Mutational analysis of a nanobody designed against an archaeal ArsR family regulator

The target was an ArsR family transcriptional regulator from an unclassified Candidatus Bathyarchaeota organism, and the sequence used may represent one domain of the protein. Its site consisted of strand residues rich in aromatic and basic side chains, together with a loop tyrosine.

Target sequence: MGRRRLVFDYRSWKARVVAMELTSKLGRAIIGRMREKTYITASQLARDLNAPLPTVLYHLTRLRIAGLVEMYRGYGKRFRPVIYYKLSPSEVVIDLGGEKIERGGEGENRDRGGCDRERRGSKL

Starting nanobody (VHH, 120 residues): QVQLVESGGGLVQPGGSLRLSCAASGFTLRRYFMSWVRQAPGEGFEWVSSIFDDGTTNDGDSAKGRFTTSRDDAKNTLYLQMSNLQPEDTGVYYCATMSSESWDYGSDSWGQGTQVTVSS

Here is the predicted structure of the unmutated complex.
């Protein structure tokens, strides 16, 4: 298996962010491009998607706050710091709060990704 | 104990090739973003390329089409294969890493550098 997943209660703010981003054409395009290129800058996303950089940053910020995107510091042109964004989970699960017998009886309300070895990069 | 040691620099003619190496000790190189950075005489640093933990790379303008960054996990060594070298590529080449403790930009580890000179 090995898939990283985040589990959100359907009433949570984070579940609403996921729903809003998947409704947005640009939100879906950002997620899709980040599936194709694991580490990407906001400027690269804006160019690849032919979208305004401020709009891309708005979506990335919402995704980051909801825990769907991680940020990593790297070097850029003229030796200036840049931020690389990475989509954190393989799956997002919206828990509707039904019977919990098969789920072990304990809800996890935090990021379940990261069972893999933690990276020691320039993560912000 | 964390050390990065560059090697493989030297004098080459324009159009020539070199492969630089960066041997890492005291840490597992694959677990970090690694970068090649260069400095020409009397100039500031220029980012050349980065390699990520998944083995993909991002290249600066000077590297695109000419330089390839790679990693050998078994040897804990980073490589920069340079081709079609020009006088403008002359400088000291460093490998560097950013750690998670460097969120405030202060704790990057650097090697001592290796000199590359391109001249006829």
């Amino acid at each position: 298996m090995g898939r990283r997943r985040l589990v959100f209660d359907y009433r949570s703010w984070k579940a609403r962010v996921v729903a809003m981003e998947l409704t947005s054409k640009l939100g879906r395009a950002i997620i899709g491009r980040m599936r194709e290129k694991t580490y990407i800058t906001a400027s690269q996303l804006a160019r690849d998607l032919n979208a305004p950089l401020p709009t891309v940053l708005y979506h990335l910020t919402r995704l980051r706050i909801a825990g769907l995107v991680e940020m990593y510091r790297g070097y850029g042109k003229r030796f200036r710091p840049v931020i690389y964004y990475k989509l954190s989970p393989s799956e997002v699960v919206i828990d509707l709060g039904g019977e919990k017998i098969e789920r072990g009886g304990e809800g996890e309300n935090r990021d379940r990704g990261g069972c893999d070895r933690e990276r020691r990069g320039s993560k912000l | 104990q964390v050390q990065l040691v560059e090697s493989g620099g030297g004098l080459v003619q324009p159009g020539g090739s070199l492969r630089l190496s960066c041997a890492a000790s005291g840490f597992t190189l694959r677990r970090y973003f690694m970068s090649w950075v260069r400095q020409a005489p009397g100039e500031g640093f220029e980012w050349v390329s980065s390699i990520f933990d998944d083995g993909t790379t991002n290249d600066g303008d000077s590297a695109k089409g000419r330089f390839t960054t790679s990693r050998d996990d078994a040897k804990n060594t980073l490589y920069l294969q340079m081709s079609n070298l020009q006088p403008e590529d002359t400088g000291v080449y460093y490998c560097a890493t950013m750690s998670s403790e460097s969120w405030d930009y202060g704790s990057d580890s650097w090697g001592q550098g290796t000199q590359v000179t391109v001249s006829s």

Numbering runs sequentially along each chain rather than following an antibody scheme. The site comprised target strand residues Y72 to K77, F79, P81, V82, Y84 and K86, and loop residue Y39. All structures and effects on binding were computed, not measured. Each mutant was built on, and compared with, the best design up to that point, called the working design.

(1) The first mutant combined F33L in CDR1 with D53P in CDR2. F33 had packed against target Y39 and Y72, while D53 had contacted and hydrogen-bonded to Y39. The modelled interface improved, and this became the working design. In a shifted pose, L33 lay against target Y72 and Y84, and P53 against Y72. Binder W110 gained a hydrogen bond to target Y75, while binder D108 lost its salt bridge to target R73. Compact nonpolar side chains may fit these tyrosines better, although neither mutation was tested alone.

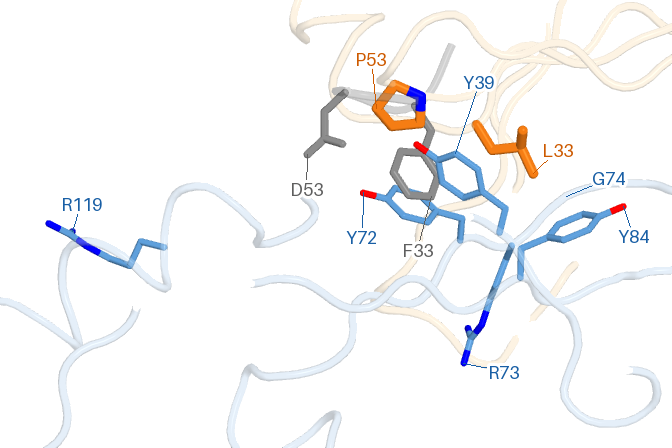
F33L and D53P near target Y39, Y72 and Y84, with old side chains in gray, new ones in orange and target residues in blue. Only one of the repeated predictions is pictured each time, with dashes for its possible hydrogen bonds; a bond that most other predictions lack is treated as absent in the text.

(2) S50P and F52Y altered CDR2, where S50 had grazed target Y75 and F52 had packed against Y39 and Y84. The pair was computed to be highly unfavorable and was discarded. No reliable pose emerged, so the contacts offered no explanation. Proline may have distorted the backbone, or the added hydroxyl may have fitted poorly between the tyrosines.

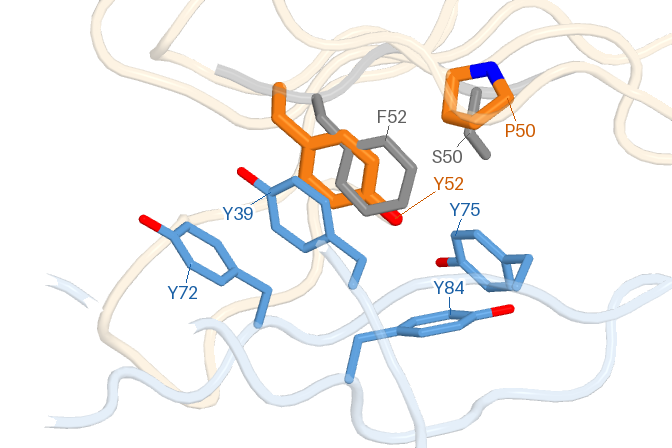
S50P and F52Y with target Y39, Y72, Y75 and Y84.

(3) This mutant carried Y32E, S35R, S100R and S102A. Y32 had no stable target contact, and the serines only brushed the target: S35 at Y75, S100 at M71 and R73, and S102 at R73. The modelled interface deteriorated sharply, leaving the working design unchanged. The nanobody could not be placed with confidence. New arginines near an already basic site may have caused crowding or repulsion.

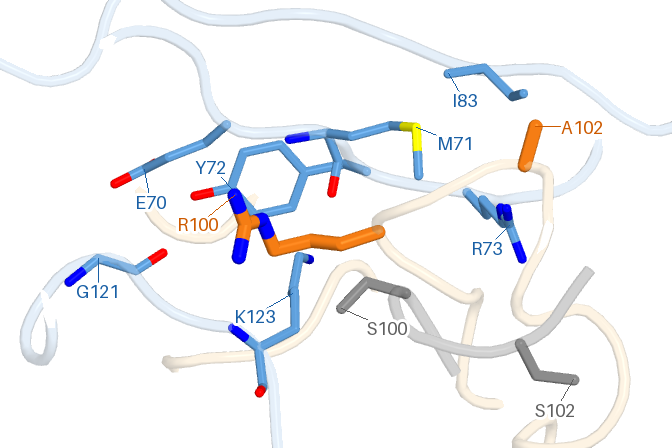
S100R and S102A, laid onto the earlier pose, near target M71, Y72 and R73.

(4) M98R and Y105S both lay in CDR3. M98 had rested on target R73, G74, Y75 and P81, whereas Y105 made no persistent contact. The computed effect was favorable, and both mutations were carried forward. R98 preserved the packing and added a hydrogen bond to the backbone of target G74, which binder L33 now also touched. S105 made no lasting contact. Arginine's long chain and hydrogen-bond donors plausibly outweighed the nearby positive charge of target R73, though a contribution from Y105S could not be excluded.

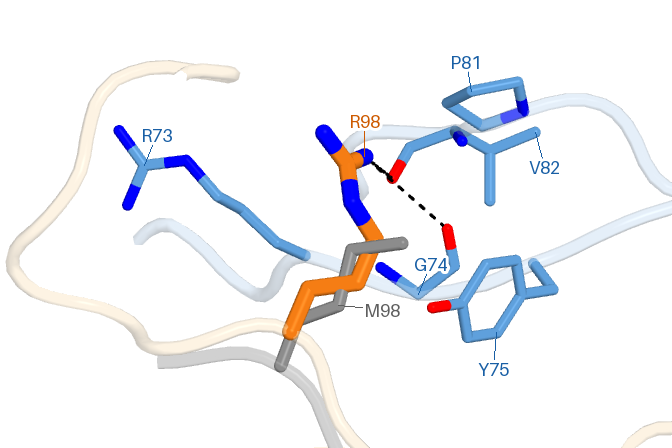
M98R beside target R73, G74, Y75 and P81.

(5) P53L was combined with S99I, S100D and S102A. P53 had packed against target Y72, and the three serines had marginal contact with R73. The modelled interface deteriorated greatly, and the mutant was set aside. L53 still reached Y72, but the new CDR3 residues had no stable contacts. Despite gains elsewhere, including a salt bridge from binder D61 to target K77, binder D54 lost its hydrogen bond to target Y39 and binder R98 no longer packed on G74 and Y75. Altered loop shapes may have displaced these residues.

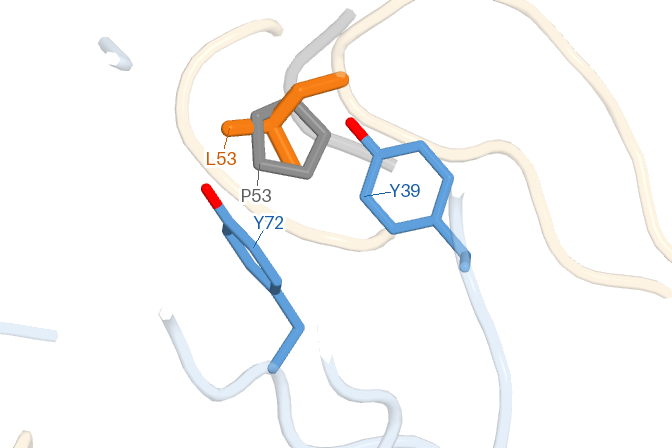
P53L with target Y39 and Y72.

(6) E101L and D104G removed two acidic side chains from CDR3. E101 had no consistent target contact, and D104 skimmed R73. The modelled interface was rated essentially unchanged, so the working design was retained. Neither new residue engaged the target steadily, although binder S35 and V37 now packed against target Y75. The two acids apparently contributed little.

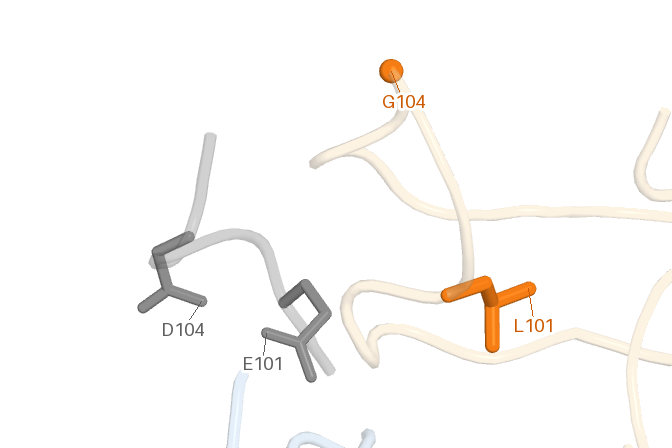
E101L and D104G, with the old binder laid onto the new pose and no target residue close enough to be drawn.

(7) F52N replaced the ring lying against target Y39 and Y84, and S102G removed a side chain at the fringe of target R73. The combination was computed to be strongly unfavorable and was dropped. No dependable pose was obtained. A small polar amide probably could not replace the aromatic packing, though glycine may also have loosened CDR3.

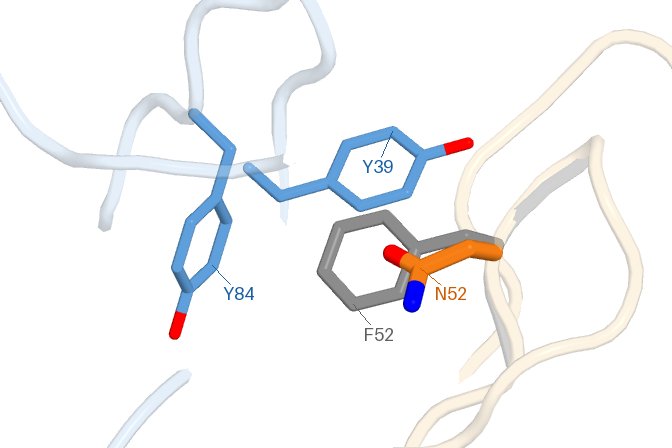
F52N, laid onto the earlier pose, with target Y39 and Y84.

(8) S35R, F52Y, P53T and T56P were introduced together. F52 had packed against target Y39 and Y84, and P53 against Y72; S35 and T56 had lightly touched Y75 and Y39, respectively. A large deterioration of the modelled interface followed, and nothing was kept. The pose was uncertain. S35R and F52Y had each appeared in an unfavorable mutant before, but moving a proline within CDR2 could also have reshaped the loop.

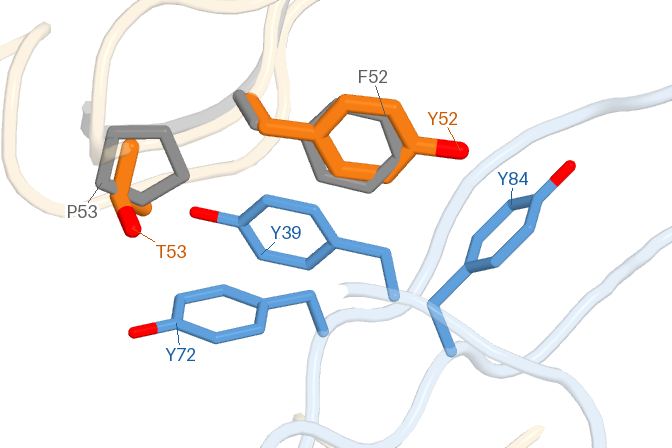
F52Y and P53T, laid onto the earlier pose, near target Y39, Y72 and Y84.

(9) R30S and N58M were combined with E101L and D104G. N58 had hydrogen-bonded to target Y84, D104 had grazed R73, and R30 and E101 lacked stable contacts. The modelled interface improved, and all four mutations entered the working design. M58 packed against both target Y39 and Y84, while the other new residues made no steady contact. Binder F52 gained target Y72, S35 and V37 settled on Y75, and L33 left G74. Since the CDR3 pair had been neutral in mutant 6, methionine's flexible nonpolar chain meeting the tyrosine rings was the likeliest cause, although it was not separated from R30S.

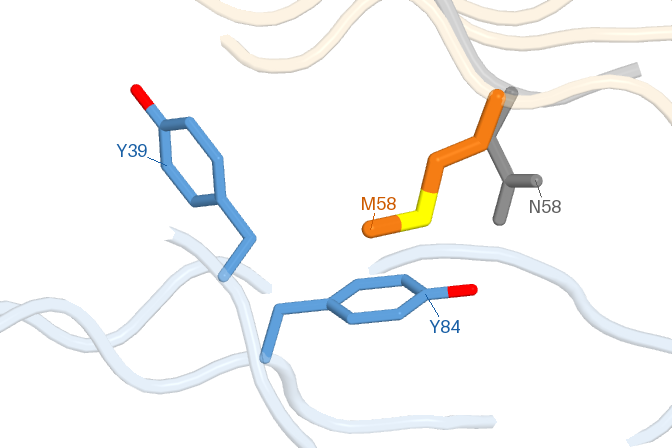
N58M with target Y39 and Y84.

(10) P53L and D54E changed adjacent CDR2 residues. P53 had contacted target Y72, and D54 had packed against and hydrogen-bonded to Y39. The computed result was markedly unfavorable, and the working design stood. Both replacements preserved those contacts, yet binder L33 and F52 lost target Y72, and binder T56 lost Y39. Together with mutant 5, this suggested that the rigid proline helps position its neighbors, though the longer glutamate may also have disturbed them.

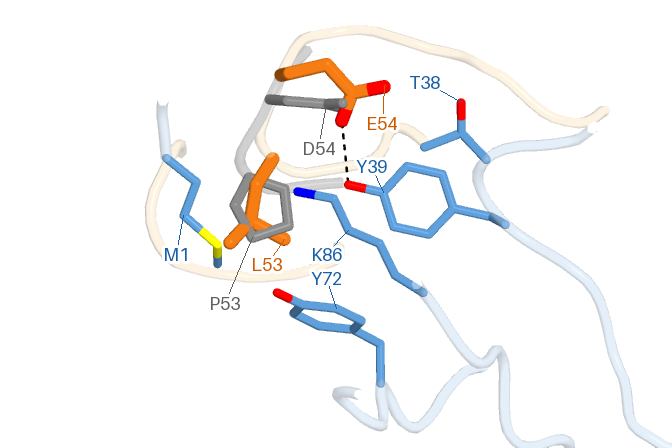
P53L and D54E near target T38, Y39, Y72 and K86.

(11) This mutant contained S35F, F52Y, D54N and D108E. S35 had packed on target Y75 and F52 on Y39, Y72 and Y84, while D54 and D108 had hydrogen-bonded to Y39 and Y75, respectively. The modelled interface deteriorated severely, and the mutations were abandoned. Without a trustworthy pose, no cause could be assigned. Phenylalanine, like arginine earlier, may have been too bulky at position 35.

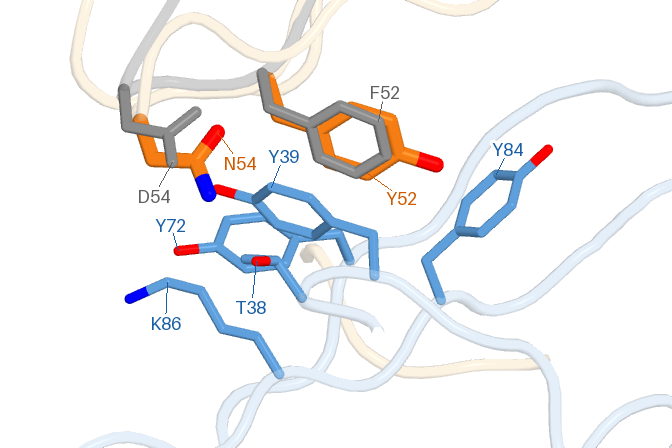
F52Y and D54N, laid onto the earlier pose, near target Y39, Y72 and Y84.

(12) L33W, F52M, M58F and T97W came next. L33, F52 and M58 had together covered target Y39, Y72 and Y84, and T97 had brushed Y75. The set was computed to be very unfavorable and was not adopted. No convincing placement was found. The larger rings may have overfilled the interface, while position 52 lost its own ring.

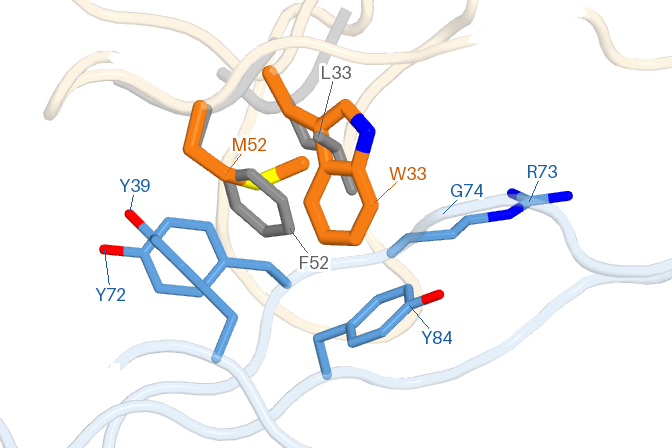
L33W and F52M with target Y39, Y72, R73, G74 and Y84.

(13) F52N was paired with D108K. F52 had contacted target Y39, Y72 and Y84, and D108 had packed against and hydrogen-bonded to Y75. The working design was kept, as the modelled interface deteriorated steeply. The pose could not be established. Besides the lost aromatic packing, lysine cannot accept a hydrogen bond as aspartate does, and its charge may have been unwelcome at this basic site.

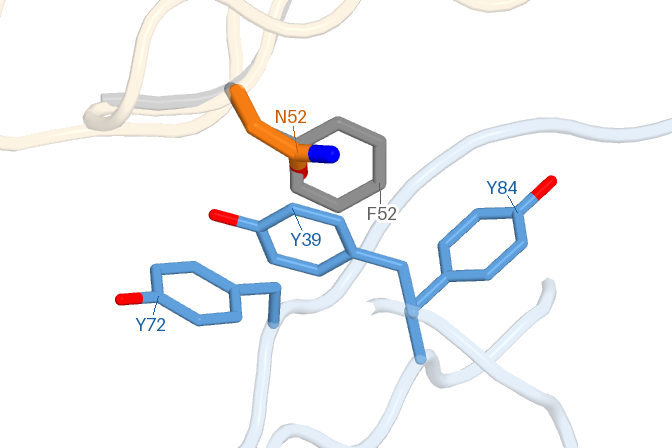
F52N, laid onto the earlier pose, with target Y39, Y72 and Y84.

(14) L33M and F52Y replaced residues that had both packed against target Y72 and Y84, with F52 also touching Y39. The computed effect was strongly unfavorable, and neither was retained. The pose shifted: M33 moved to target R73 and Y75, and Y52 kept Y39 while hydrogen-bonding to the R73 backbone. Binder W47 gained a backbone hydrogen bond to target K77, but binder S35 and V37 lost target Y75, and F45 lost F79. The hydroxyl may have encouraged a poorer arrangement, consistent with the deterioration of every F52Y mutant.

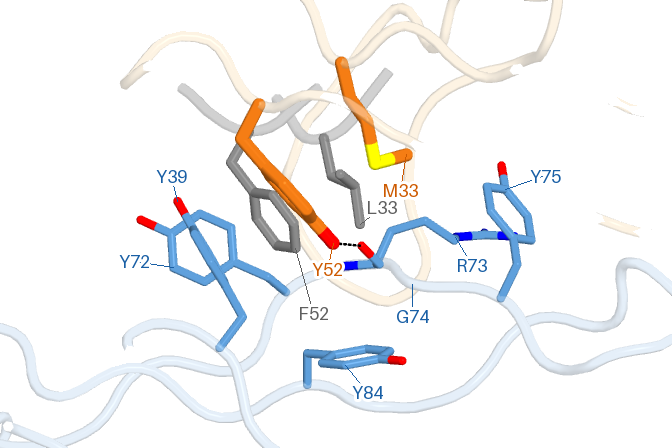
L33M and F52Y among target Y39, Y72, R73, Y75 and Y84.

(15) T97R and R98D altered CDR3. T97 had skimmed target Y75, while R98 had packed along R73, G74, Y75 and P81 and hydrogen-bonded to the G74 backbone. The modelled interface deteriorated substantially, so the pair was discarded. R97 found no stable partner, D98 touched only R73, and binder A96 and D108 lost their packing on target Y75. Although aspartate complements the charge of R73, reach and hydrogen bonding apparently mattered more here.

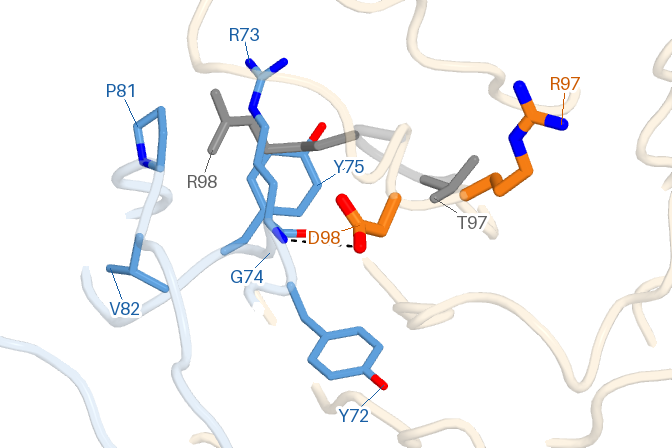
T97R and R98D near target R73, G74, Y75 and P81.

The best design overall was mutant 9, carrying R30S, F33L, D53P, N58M, M98R, E101L, D104G and Y105S. Its modelled interface was greatly improved over the start and was predicted with moderate confidence.

Final sequence: QVQLVESGGGLVQPGGSLRLSCAASGFTLSRYLMSWVRQAPGEGFEWVSSIFPDGTTMDGDSAKGRFTTSRDDAKNTLYLQMSNLQPEDTGVYYCATRSSLSWGSGSDSWGQGTQVTVSS

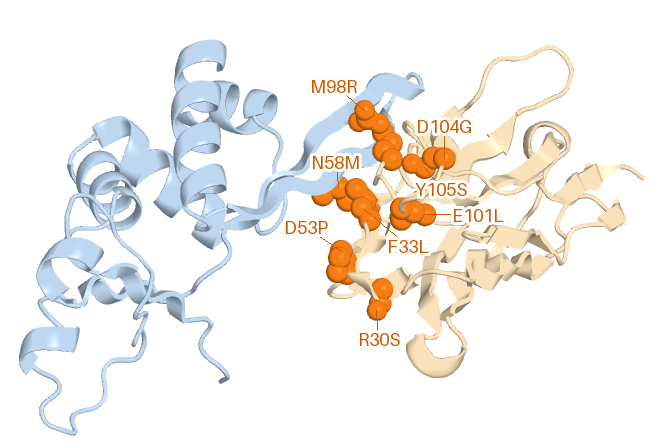
The final complex, with the target in pale blue, the binder in pale orange and side chains that differ from the start as orange spheres.

The predictions favored nonpolar coverage of target Y39, Y72 and Y84 by binder L33, F52, P53 and M58, with D54 hydrogen-bonding to Y39. They also favored a long side chain at binder position 98, with arginine lying along target R73 to Y75 and bonding to the G74 backbone. Target Y75 was met by the small S35 and A96, the nonpolar V37 and W47, and hydrogen bonds from D108 and W110. Binder V37, F45 and W110 covered target F79, and D61 paired with target K77. Binder positions 30, 101, 104 and 105 tolerated the changes that were kept.

The predictions disfavored replacing F52 or P53, enlarging S35, or placing a short acid at position 98 or lysine at 108. Because each of these changes was made alongside others, they remain inferences, with the most consistent support for keeping phenylalanine at position 52.